This site poses a mixed chemical problem. The target is a putative pyridoxamine 5'-phosphate oxidase domain-containing protein from Desulfomicrobiaceae, and the binder is a 93-residue minibinder that meets it mainly through two helices, called helix 1 and helix 2 below. The structures and the binding outcomes discussed here are all computed; none has been measured in a laboratory.

Target sequence: MSDFVDTDVRTRALALMGAERSAVLALCHEGRPRCFQMAVALEAEGRRVYLATSQDSSKYSMLLACPWVCLFFSTARNRDSDPQHAATLEVQGVIEPVAGAHKLQARQLLVARHGALEQFLCNPGTRILAVRMTRLVLTERFQQVAVLDVDS

Starting binder sequence: HDRFHDDFRDDERDDLEDAIAQRMLRSFQRQLDALKRMAAASERHGPDFGEEVLEAAEDFLEMIRDFAKVYGPDPFAPARKLLAEIIRRLRSR

The predicted pose of the binder on its target:
């Protein structure tokens, strides 16, 4: 019973996030869903996912107003042949600020994963936010679903 | 009868939003504590490190302003005052 593979699910989810450099960010604005493709980077401790956006973007203001979000990762590339092999990961979480010394660390991780974005990530108006993960839903190998609550 | 459920959901949502705001404040406090340690260390490390701390403090203050527009200024006032003092001292050098 307690020998369930919680660490195995977390390990596989972290591996998927390490292999997929971007995710779809889902958020709620005025009761309606919105989605955006985001460059992301996993925190070294595996509890948060960093993302960046311009302080002037509508995305930033939406996230501050309603911080409940989901990040969606998928290994699918060409949808014809993926049903048996593609995996998806839904990361449910809450937006947290990233400032000061922590922003410097998060920026370094984002630049390391997304070298082409270095200029954007270093602009003064670029804000970094973290998604603190609260639940992971991993779907693998055609309908094999595992759920891990990530709380604290 | 459904109106009673709507009332309960409104209360529950307000409680959840307060809990999220409190987590955000705790996150800011941890990050502020780290910056305070950097600022104390800057006196021993020279002007390049001091400039880095100043930029981090200014950036932190802008982030707090963004959140205060959404959640109100009062919870963030101690952090703003401390950051303003750090910035003032570093700029006076």
């Amino acid at each position: 019973m307690s020998d369930f593979v919680d660490t195995d699910v977390r390990t596989r989810a972290l591996a998927l996030m390490g292999a997929e450099r971007s995710a779809v960010l889902a958020l709620c604005h005025e009761g309606r869903p919105r989605c955006f493709q985001m460059a992301v980077a996993l925190e070294a401790e595996g509890r948060r996912v960093y993302l960046a956006t311009s302080q002037d973007s509508s995305k930033y203001s939406m996230l501050l107003a309603c911080p409940w979000v989901c990040l969606f990762f998928s290994t699918a590339r060409n949808r014809d042949s993926d049903p048996q092999h593609a995996a998806t990961l839904e990361v449910q979480g809450v937006i947290e600020p990233v400032a000061g010394a922590h922003k410097l660390q998060a920026r370094q991780l984002l630049v390391a994963r997304h070298g082409a974005l270095e200029q954007f990530l270093c602009n003064p108006g670029t804000r970094i936010l973290a998604v603190r993960m609260t639940r992971l839903v991993l779907t693998e190998r055609f309908q094999q679903v595992a759920v891990l609550d990530v709380d604290s | 009868h459904d109106r009673f459920h709507d009332d309960f959901r409104d209360d529950e949502r307000d409680d959840l939003e307060d809990a999220i705001a409190q987590r955000m404040l705790r996150s800011f406090q941890r990050q502020l504590d780290a910056l305070k340690r950097m600022a104390a260390a800057s006196e021993r490390h020279g002007p390049d490190f001091g400039e880095e701390v100043l930029e981090a403090a200014e950036d932190f203050l802008e982030m707090i302003r963004d959140f205060a527009k959404v959640y109100g200024p009062d919870p963030f006032a101690p952090a703003r005052k401390l950051l303003a003092e750090i910035i003032r001292r570093l700029r006076s050098r």

The target offers greasy patches around Leu64, Pro67, Trp68 and Pro97, and small residues at Ala99, Gly100 and Ala101. Close by lie positive charges on Lys103, Arg127 and Arg132, and a negative one on Glu96. A binder must therefore bury nonpolar surface while matching charges and exposed backbone. In each problem the reference is the best design so far, beginning with the starting binder.

Q: Is p.Gln31Leu/p.Met63Phe, with one substitution in each binder helix, a gain-of-affinity change?

A: No, it is predicted to reduce affinity, and by a large margin. In the reference, binder Gln31 hydrogen-bonds to the backbone of target Pro97 and Ala99 and lies against Val98 and His102, while binder Met63 covers Pro97 and Arg127. The variant cannot be placed on the target with confidence, so its new contacts are unknown. Leucine cannot hydrogen-bond through its side chain, which may contribute, but the two substitutions are not separated. The reference stays as it is.

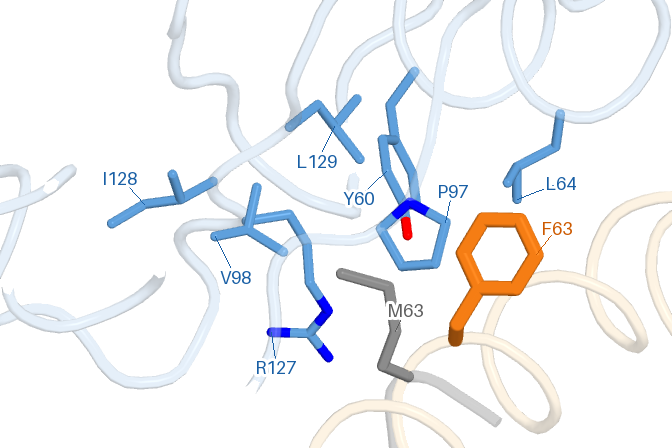
Close-up of p.Met63Phe, with the old side chain in gray, the new one in orange and target residues, including Pro97 and Arg127, in blue. Each close-up shows one of several predicted models, with close polar atoms joined by dashes; a bond that most other predictions lack is treated as absent in the text.

Q: Does the p.Glu17Tyr/p.Ser27Arg variant, altered twice in helix 1, bind the target less well than the reference?

A: Yes, less well, by prediction. Binder Glu17 has no steady contact beforehand; Tyr17 hydrogen-bonds to the backbone of target Ala65. Binder Ser27 only grazes Glu96 and Pro97, whereas Arg27 forms a salt bridge with Glu96 but also comes near the like-charged Arg48. Elsewhere, binder Gln31 gains packing on Ala99 and binder Met24 loses Pro67. Repulsion from Arg48 may offset some of the gains. The reference is kept.

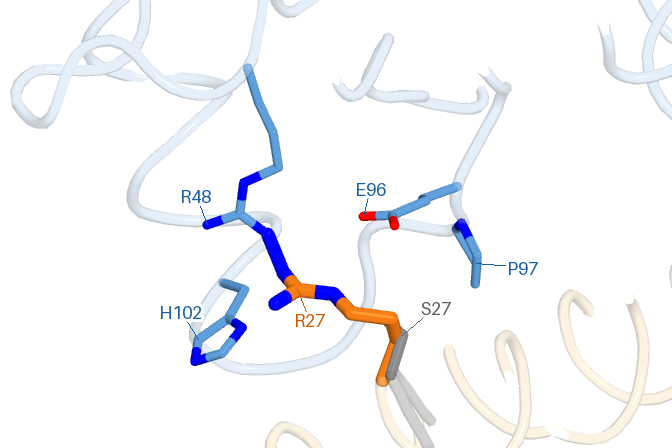
Close-up of p.Ser27Arg, with target residues Arg48, Glu96 and Pro97 among those drawn.

Q: What is the net effect on binding when the reference is altered to give the p.Ile20Ala/p.Asp59Glu variant, with one substitution in each helix?

A: A net loss in binding is predicted. Binder Ile20 packs against target Pro67 and Trp68; Ala20 has no steady contact. Binder Asp59 pairs with Lys103, and the longer Glu59 keeps that salt bridge, packs on Lys103 and adds a salt bridge with Arg107. Binder Arg30 also gains one with Glu96, but binder Leu16 loses Trp68 and binder Glu52 loses Leu104. The lost nonpolar contact may outweigh the added charge pairing. The reference does not change.

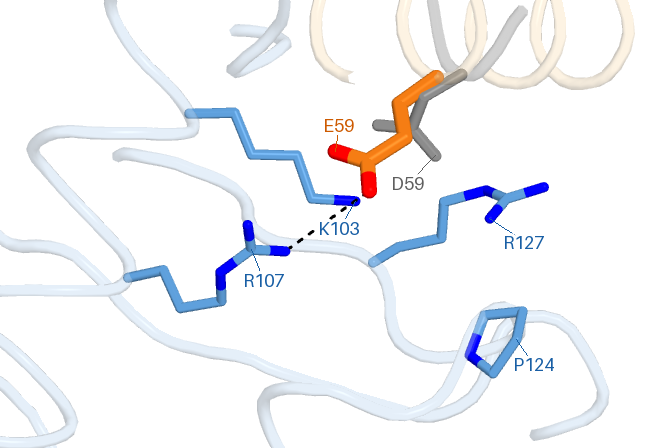
Close-up of p.Asp59Glu, with target residues Lys103, Arg107 and Arg127 among those drawn.

Q: Can you tell me, please, whether binding to the target gets worse or better with the p.Asp59Glu/p.Glu62Ser variant, both substitutions being in helix 2?

A: Worse, most likely, and the predicted drop is large. In the reference, binder Asp59 forms a salt bridge with target Lys103, and binder Glu62 forms one with Arg127. The model finds no dependable position for the variant, so the fate of either bridge is unknown. Serine carries no charge and cannot replace the pairing with Arg127, which may matter here. The reference carries on unaltered.

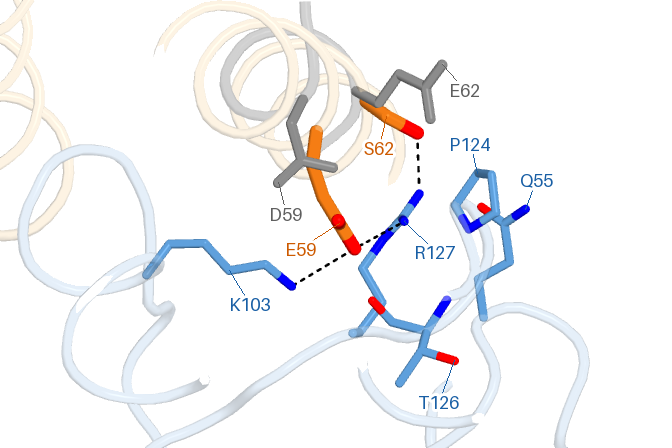
Close-up of p.Asp59Glu/p.Glu62Ser, with target residues Lys103 and Arg127 among those drawn.

Q: Could p.Asp59Trp/p.Glu62Trp, which puts two tryptophans in helix 2, weaken the interaction with the target?

A: Yes, it likely weakens it, with a large predicted loss. The starting contacts are again the salt bridges from binder Asp59 to target Lys103 and from binder Glu62 to Arg127. Both acids give way to bulky, uncharged side chains, and the complex is no longer modelled with confidence. Losing two negative charges beside two basic residues is a plausible cause, though the share of each substitution is unknown. The variant is set aside.

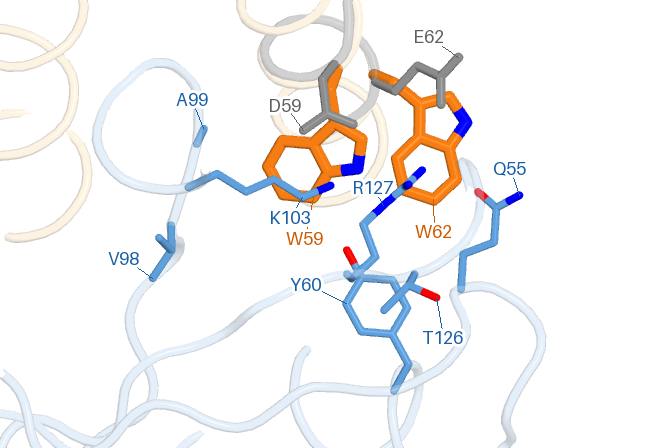
Close-up of p.Asp59Trp/p.Glu62Trp laid onto the earlier design's pose, with target residues Lys103 and Arg127 among those drawn.

Q: Is p.Glu52Arg/p.Phe67Arg, which brings two positive charges into helix 2, a gain-of-affinity change?

A: No, it is predicted to reduce affinity severely. Binder Glu52 rests on target Leu104 in the reference, and binder Phe67 packs against Leu64 and Pro97. No reliable arrangement emerges for the variant. A charged arginine is a poor substitute for an aromatic ring between nonpolar neighbors, so Phe67 may be the more sensitive position, but the paired test cannot show this. The reference remains in place.

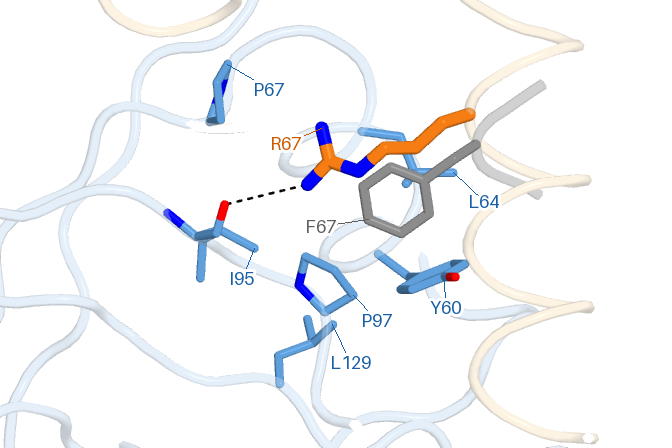
Close-up of p.Phe67Arg, with target residues Leu64 and Pro97 among those drawn.

Q: Does the p.Phe28Trp/p.Glu62Leu variant, altered once in each helix, bind the target less well than the reference?

A: Yes, much less well, according to the prediction. Binder Phe28 packs against target Pro97, and binder Glu62 makes its salt bridge with Arg127. With both replaced, the binding mode becomes uncertain and no new contacts can be trusted. Leucine removes the charge that answers Arg127, a likely handicap; whether the larger ring at position 28 also hurts is left open. The reference is retained.

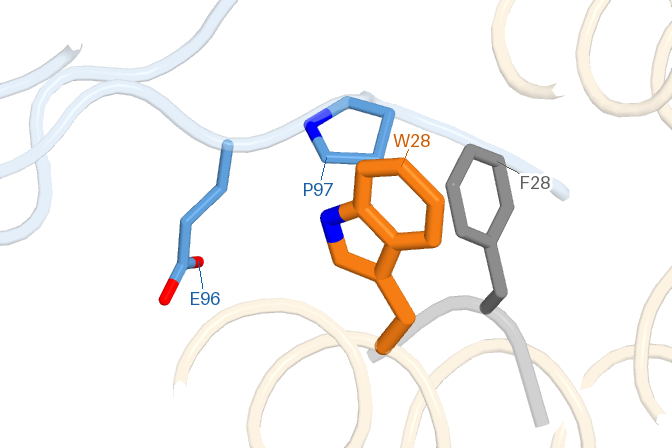
Close-up of p.Phe28Trp, with target residues Glu96 and Pro97 drawn.

Q: What is the net effect on binding when the reference is altered to give the p.Phe28Trp/p.Gln31Trp variant, both substitutions being in helix 1?

A: A large net loss in binding is predicted. Before the change, binder Phe28 covers target Pro97, while binder Gln31 hydrogen-bonds to the backbone of Pro97 and Ala99 and packs on Val98 and His102. The variant has no trustworthy pose. Tryptophan is much bulkier than glutamine and may not fit where Gln31 sits, but the two substitutions cannot be told apart. The next comparison uses the same reference.

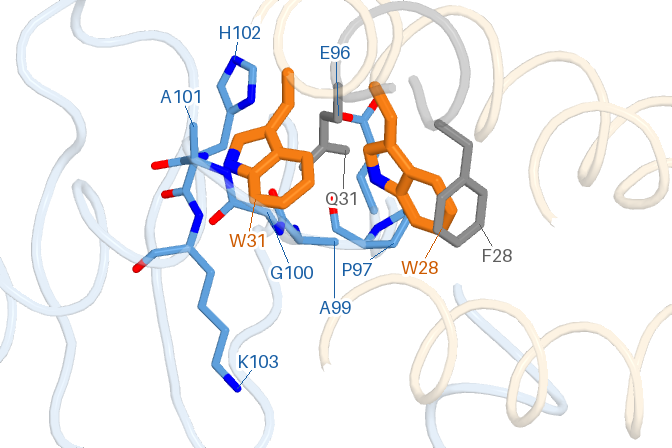
Close-up of p.Phe28Trp/p.Gln31Trp laid onto the earlier design's pose, with target residues Pro97, Ala99 and His102 among those drawn.

Q: Can you tell me, please, whether binding to the target gets worse or better with the p.Ser27Gln/p.Asp59Glu variant, changed once in each helix?

A: Worse, most likely, and by a wide predicted margin. Binder Ser27 has only a fleeting contact with target Glu96 and Pro97, while binder Asp59 holds Lys103 through a salt bridge. The variant's placement is too uncertain to interpret. Glutamate keeps the charge of aspartate, so charge alone does not explain the result, and the contacts offer no clear reason. The reference stands.

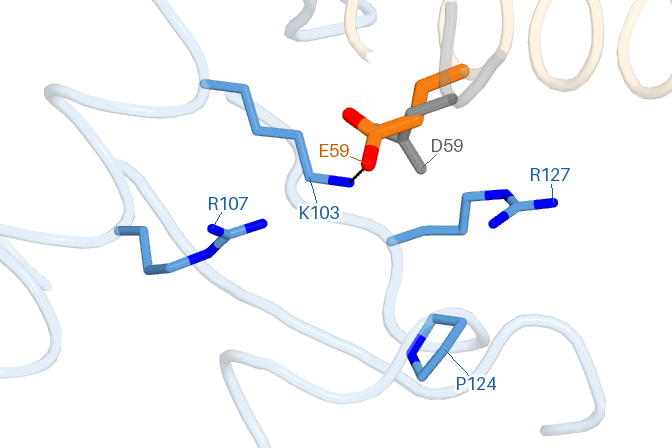
Close-up of p.Asp59Glu, with target residues Lys103, Arg107 and Arg127 among those drawn.

Q: Could p.Ile20Ala/p.Ser27Gln, two substitutions in helix 1, weaken the interaction with the target?

A: Unlikely; it should strengthen it, the prediction says. Binder Ile20 packs against target Pro67 and Trp68, and Ala20 still reaches Trp68. Binder Ser27 merely grazes Glu96 and Pro97, whereas Gln27 packs on both and hydrogen-bonds to Glu96. Binder Leu16 loses its packing on Trp68. The longer, polar, uncharged glutamine plausibly helps beside Glu96, though its effect is not isolated from that of Ala20. This variant becomes the new reference, carrying both substitutions forward.

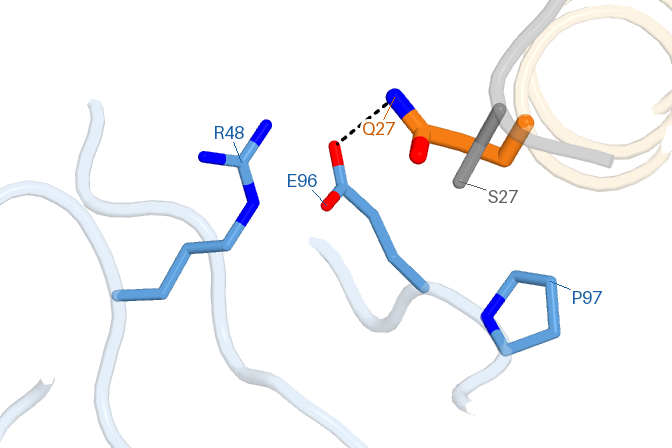
Close-up of p.Ser27Gln, with target residues Arg48, Glu96 and Pro97 drawn.

Q: Is p.Phe28Ile/p.Phe67Asn, which removes an aromatic ring from each helix, a gain-of-affinity change?

A: No, it is predicted to reduce affinity greatly. In the new reference, binder Phe28 packs on target Pro97, and binder Phe67 on Leu64 and Pro97. The variant yields no convincing complex. Asparagine is small and polar, a weak match for nonpolar neighbors, and isoleucine lacks the ring; either loss could contribute. The reference keeps both phenylalanines.

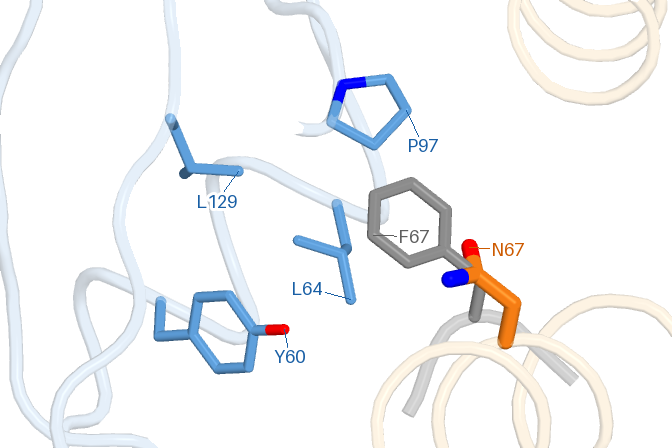
Close-up of p.Phe67Asn laid onto the earlier design's pose, with target residues Leu64 and Pro97 among those drawn.

Q: Does the p.Asp59Gln/p.Glu62Tyr variant, with both substitutions in helix 2, bind the target less well than the reference?

A: Yes, far less well, by prediction. Binder Asp59 and Glu62 form salt bridges with target Lys103 and Arg127, respectively. Neither glutamine nor tyrosine supplies the negative charge these pairings need, which probably contributes to the loss. The model does not settle on a credible pose, so any replacement contacts stay unknown. Both acids remain in the reference.

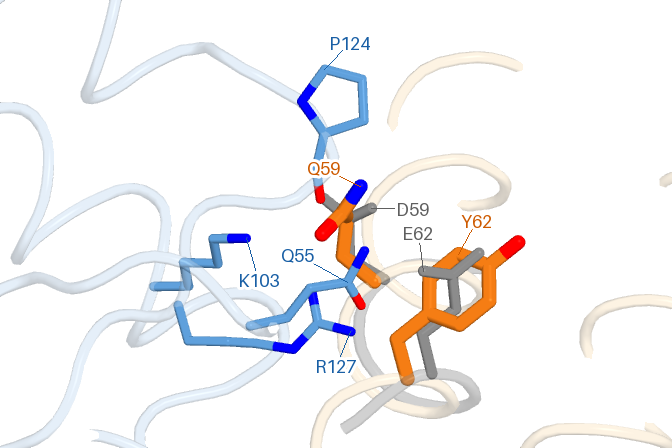
Close-up of p.Asp59Gln/p.Glu62Tyr laid onto the earlier design's pose, with target residues Lys103 and Arg127 among those drawn.

Q: What is the net effect on binding when the reference is altered to give the p.Leu16Arg/p.Phe67Tyr variant, with one substitution in each helix?

A: A net gain in binding is predicted. Binder Leu16 touches target Trp68 only lightly, and so does Arg16. Binder Phe67 packs on Leu64 and Pro97, and Tyr67 keeps both contacts. Binder Met24 loses Pro67. Tyrosine preserves the aromatic ring, which may explain why position 67 tolerates it, but the listed contacts do not account for the improvement. Both substitutions enter the reference.

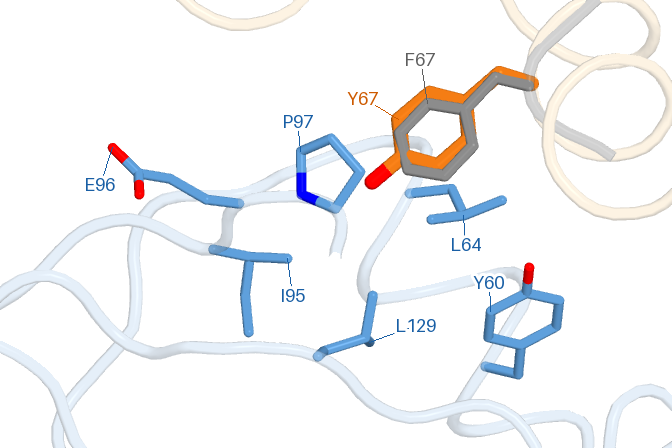
Close-up of p.Phe67Tyr, with target residues Leu64 and Pro97 among those drawn.

Q: Can you tell me, please, whether binding to the target gets worse or better with the p.Gln31Leu/p.Gly50Leu variant, altered once in each helix?

A: Worse, most likely, with a large predicted loss. Binder Gln31 hydrogen-bonds to the backbone of target Pro97 and Ala99 and packs on Val98 and His102; binder Gly50 has no steady contact. The variant's pose cannot be relied on. Leucine's nonpolar side chain cannot replace those hydrogen bonds, a plausible cause, although Leu50 may also play a part. The reference is unchanged.

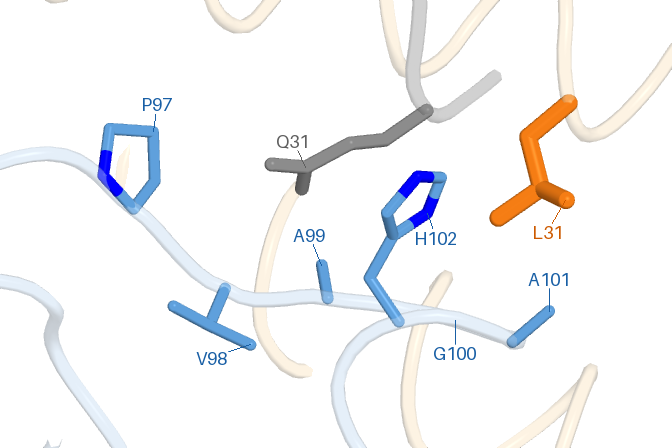
Close-up of p.Gln31Leu laid onto the earlier design's pose, with target residues Pro97, Ala99 and His102 among those drawn.

Q: Could p.Ala56Thr/p.Asp59Glu, two substitutions in helix 2, weaken the interaction with the target?

A: Yes, it likely weakens it, and strongly. Binder Ala56 packs on target Gly100, but Thr56 has no steady contact. Binder Asp59 gives up its salt bridge with Lys103, while Glu59 hydrogen-bonds to the backbone of Gly100. Away from the substitutions, binder Arg23 loses its salt bridge with Glu96 and its packing on Arg132. The lost charge pairings may outweigh the new hydrogen bond. The reference is not replaced.

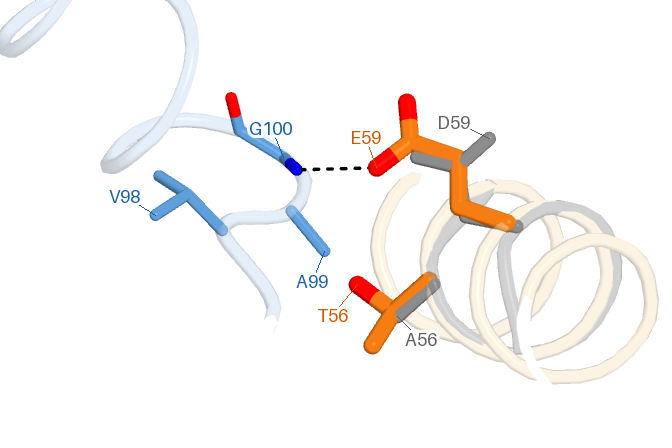
Close-up of p.Ala56Thr/p.Asp59Glu with the old binder laid onto the new pose, with target residues Val98, Ala99 and Gly100 drawn.

Q: Is p.Ala34Glu/p.Asp48Glu, with one substitution in each helix, a gain-of-affinity change?

A: No, it is predicted to reduce affinity by a large margin. Binder Ala34 barely meets target His102, and Glu34 has no steady contact; position 48 has none before or after. Yet the whole pose shifts. Binder Met24 gains Pro67, and binder Asp59 gains packing on Ala99 and a hydrogen bond to the backbone of Gly100. Binder Ala20 loses Trp68, and binder Arg23 loses Glu96 and Arg132. The lost salt bridge with Glu96 may contribute, but the contacts do not show what causes the shift. The reference stays.

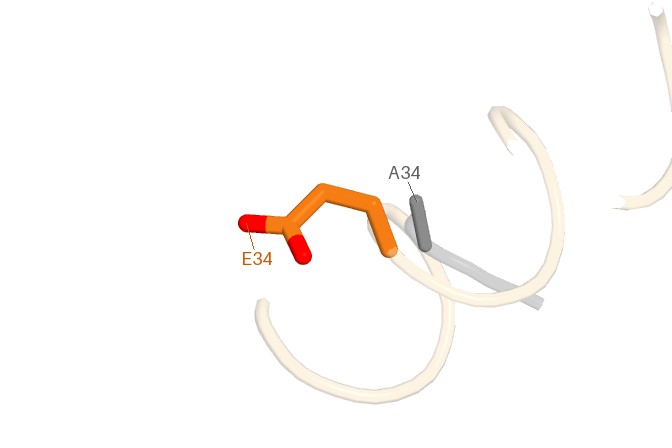
Close-up of p.Ala34Glu with the old binder laid onto the new pose, where no target residue is close enough to be drawn.

The best design overall is therefore the starting binder carrying p.Leu16Arg/p.Ile20Ala/p.Ser27Gln/p.Phe67Tyr, and it is predicted to bind far better than the start.

Final binder sequence: HDRFHDDFRDDERDDREDAAAQRMLRQFQRQLDALKRMAAASERHGPDFGEEVLEAAEDFLEMIRDYAKVYGPDPFAPARKLLAEIIRRLRSR

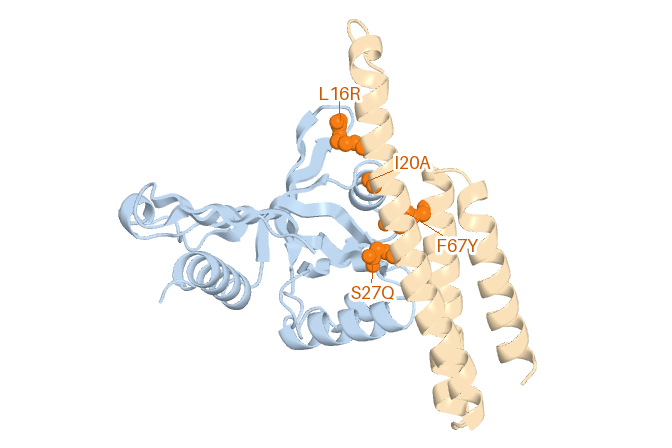
The whole final complex, with the target in pale blue, the binder in pale orange and the side chains that differ from the start as orange spheres.

Q: What does this target want from a binder?

A: The predictions favor acids in helix 2 facing the target's basic residues: Asp59 toward Lys103, and Glu62 and Asp66 toward Arg127. Every replacement tried at 59 or 62 accompanies a loss. Even glutamate at 59 never appears in an improved variant, so charge alone may not suffice there. All these tests are paired, however, so none proves the effect of a single position.

They also favor an aromatic side chain at position 67, against Leu64 and Pro97: tyrosine appears in an improved variant, arginine and asparagine only in poor ones. Phe28, also against Pro97, is best kept, since neither tryptophan nor isoleucine appears in a successful variant. Gln31 merits the same caution, because its side chain both hydrogen-bonds to the target backbone and packs; leucine and tryptophan there accompany large losses.

Near Glu96, glutamine at position 27 looks promising, although it also appears in a failed pair with Glu59. Arginine there meets Glu96 but approaches Arg48. Positions 16 and 20 appear more forgiving, accepting arginine and alanine in improved variants. What the predictions advise against is removing the helix 2 acids, putting charge or small polar groups in place of the ring at 67, and trading Gln31 for a nonpolar side chain. Enlarging Ala56 or Ala34 also looks risky, though each is tried only once, alongside another substitution.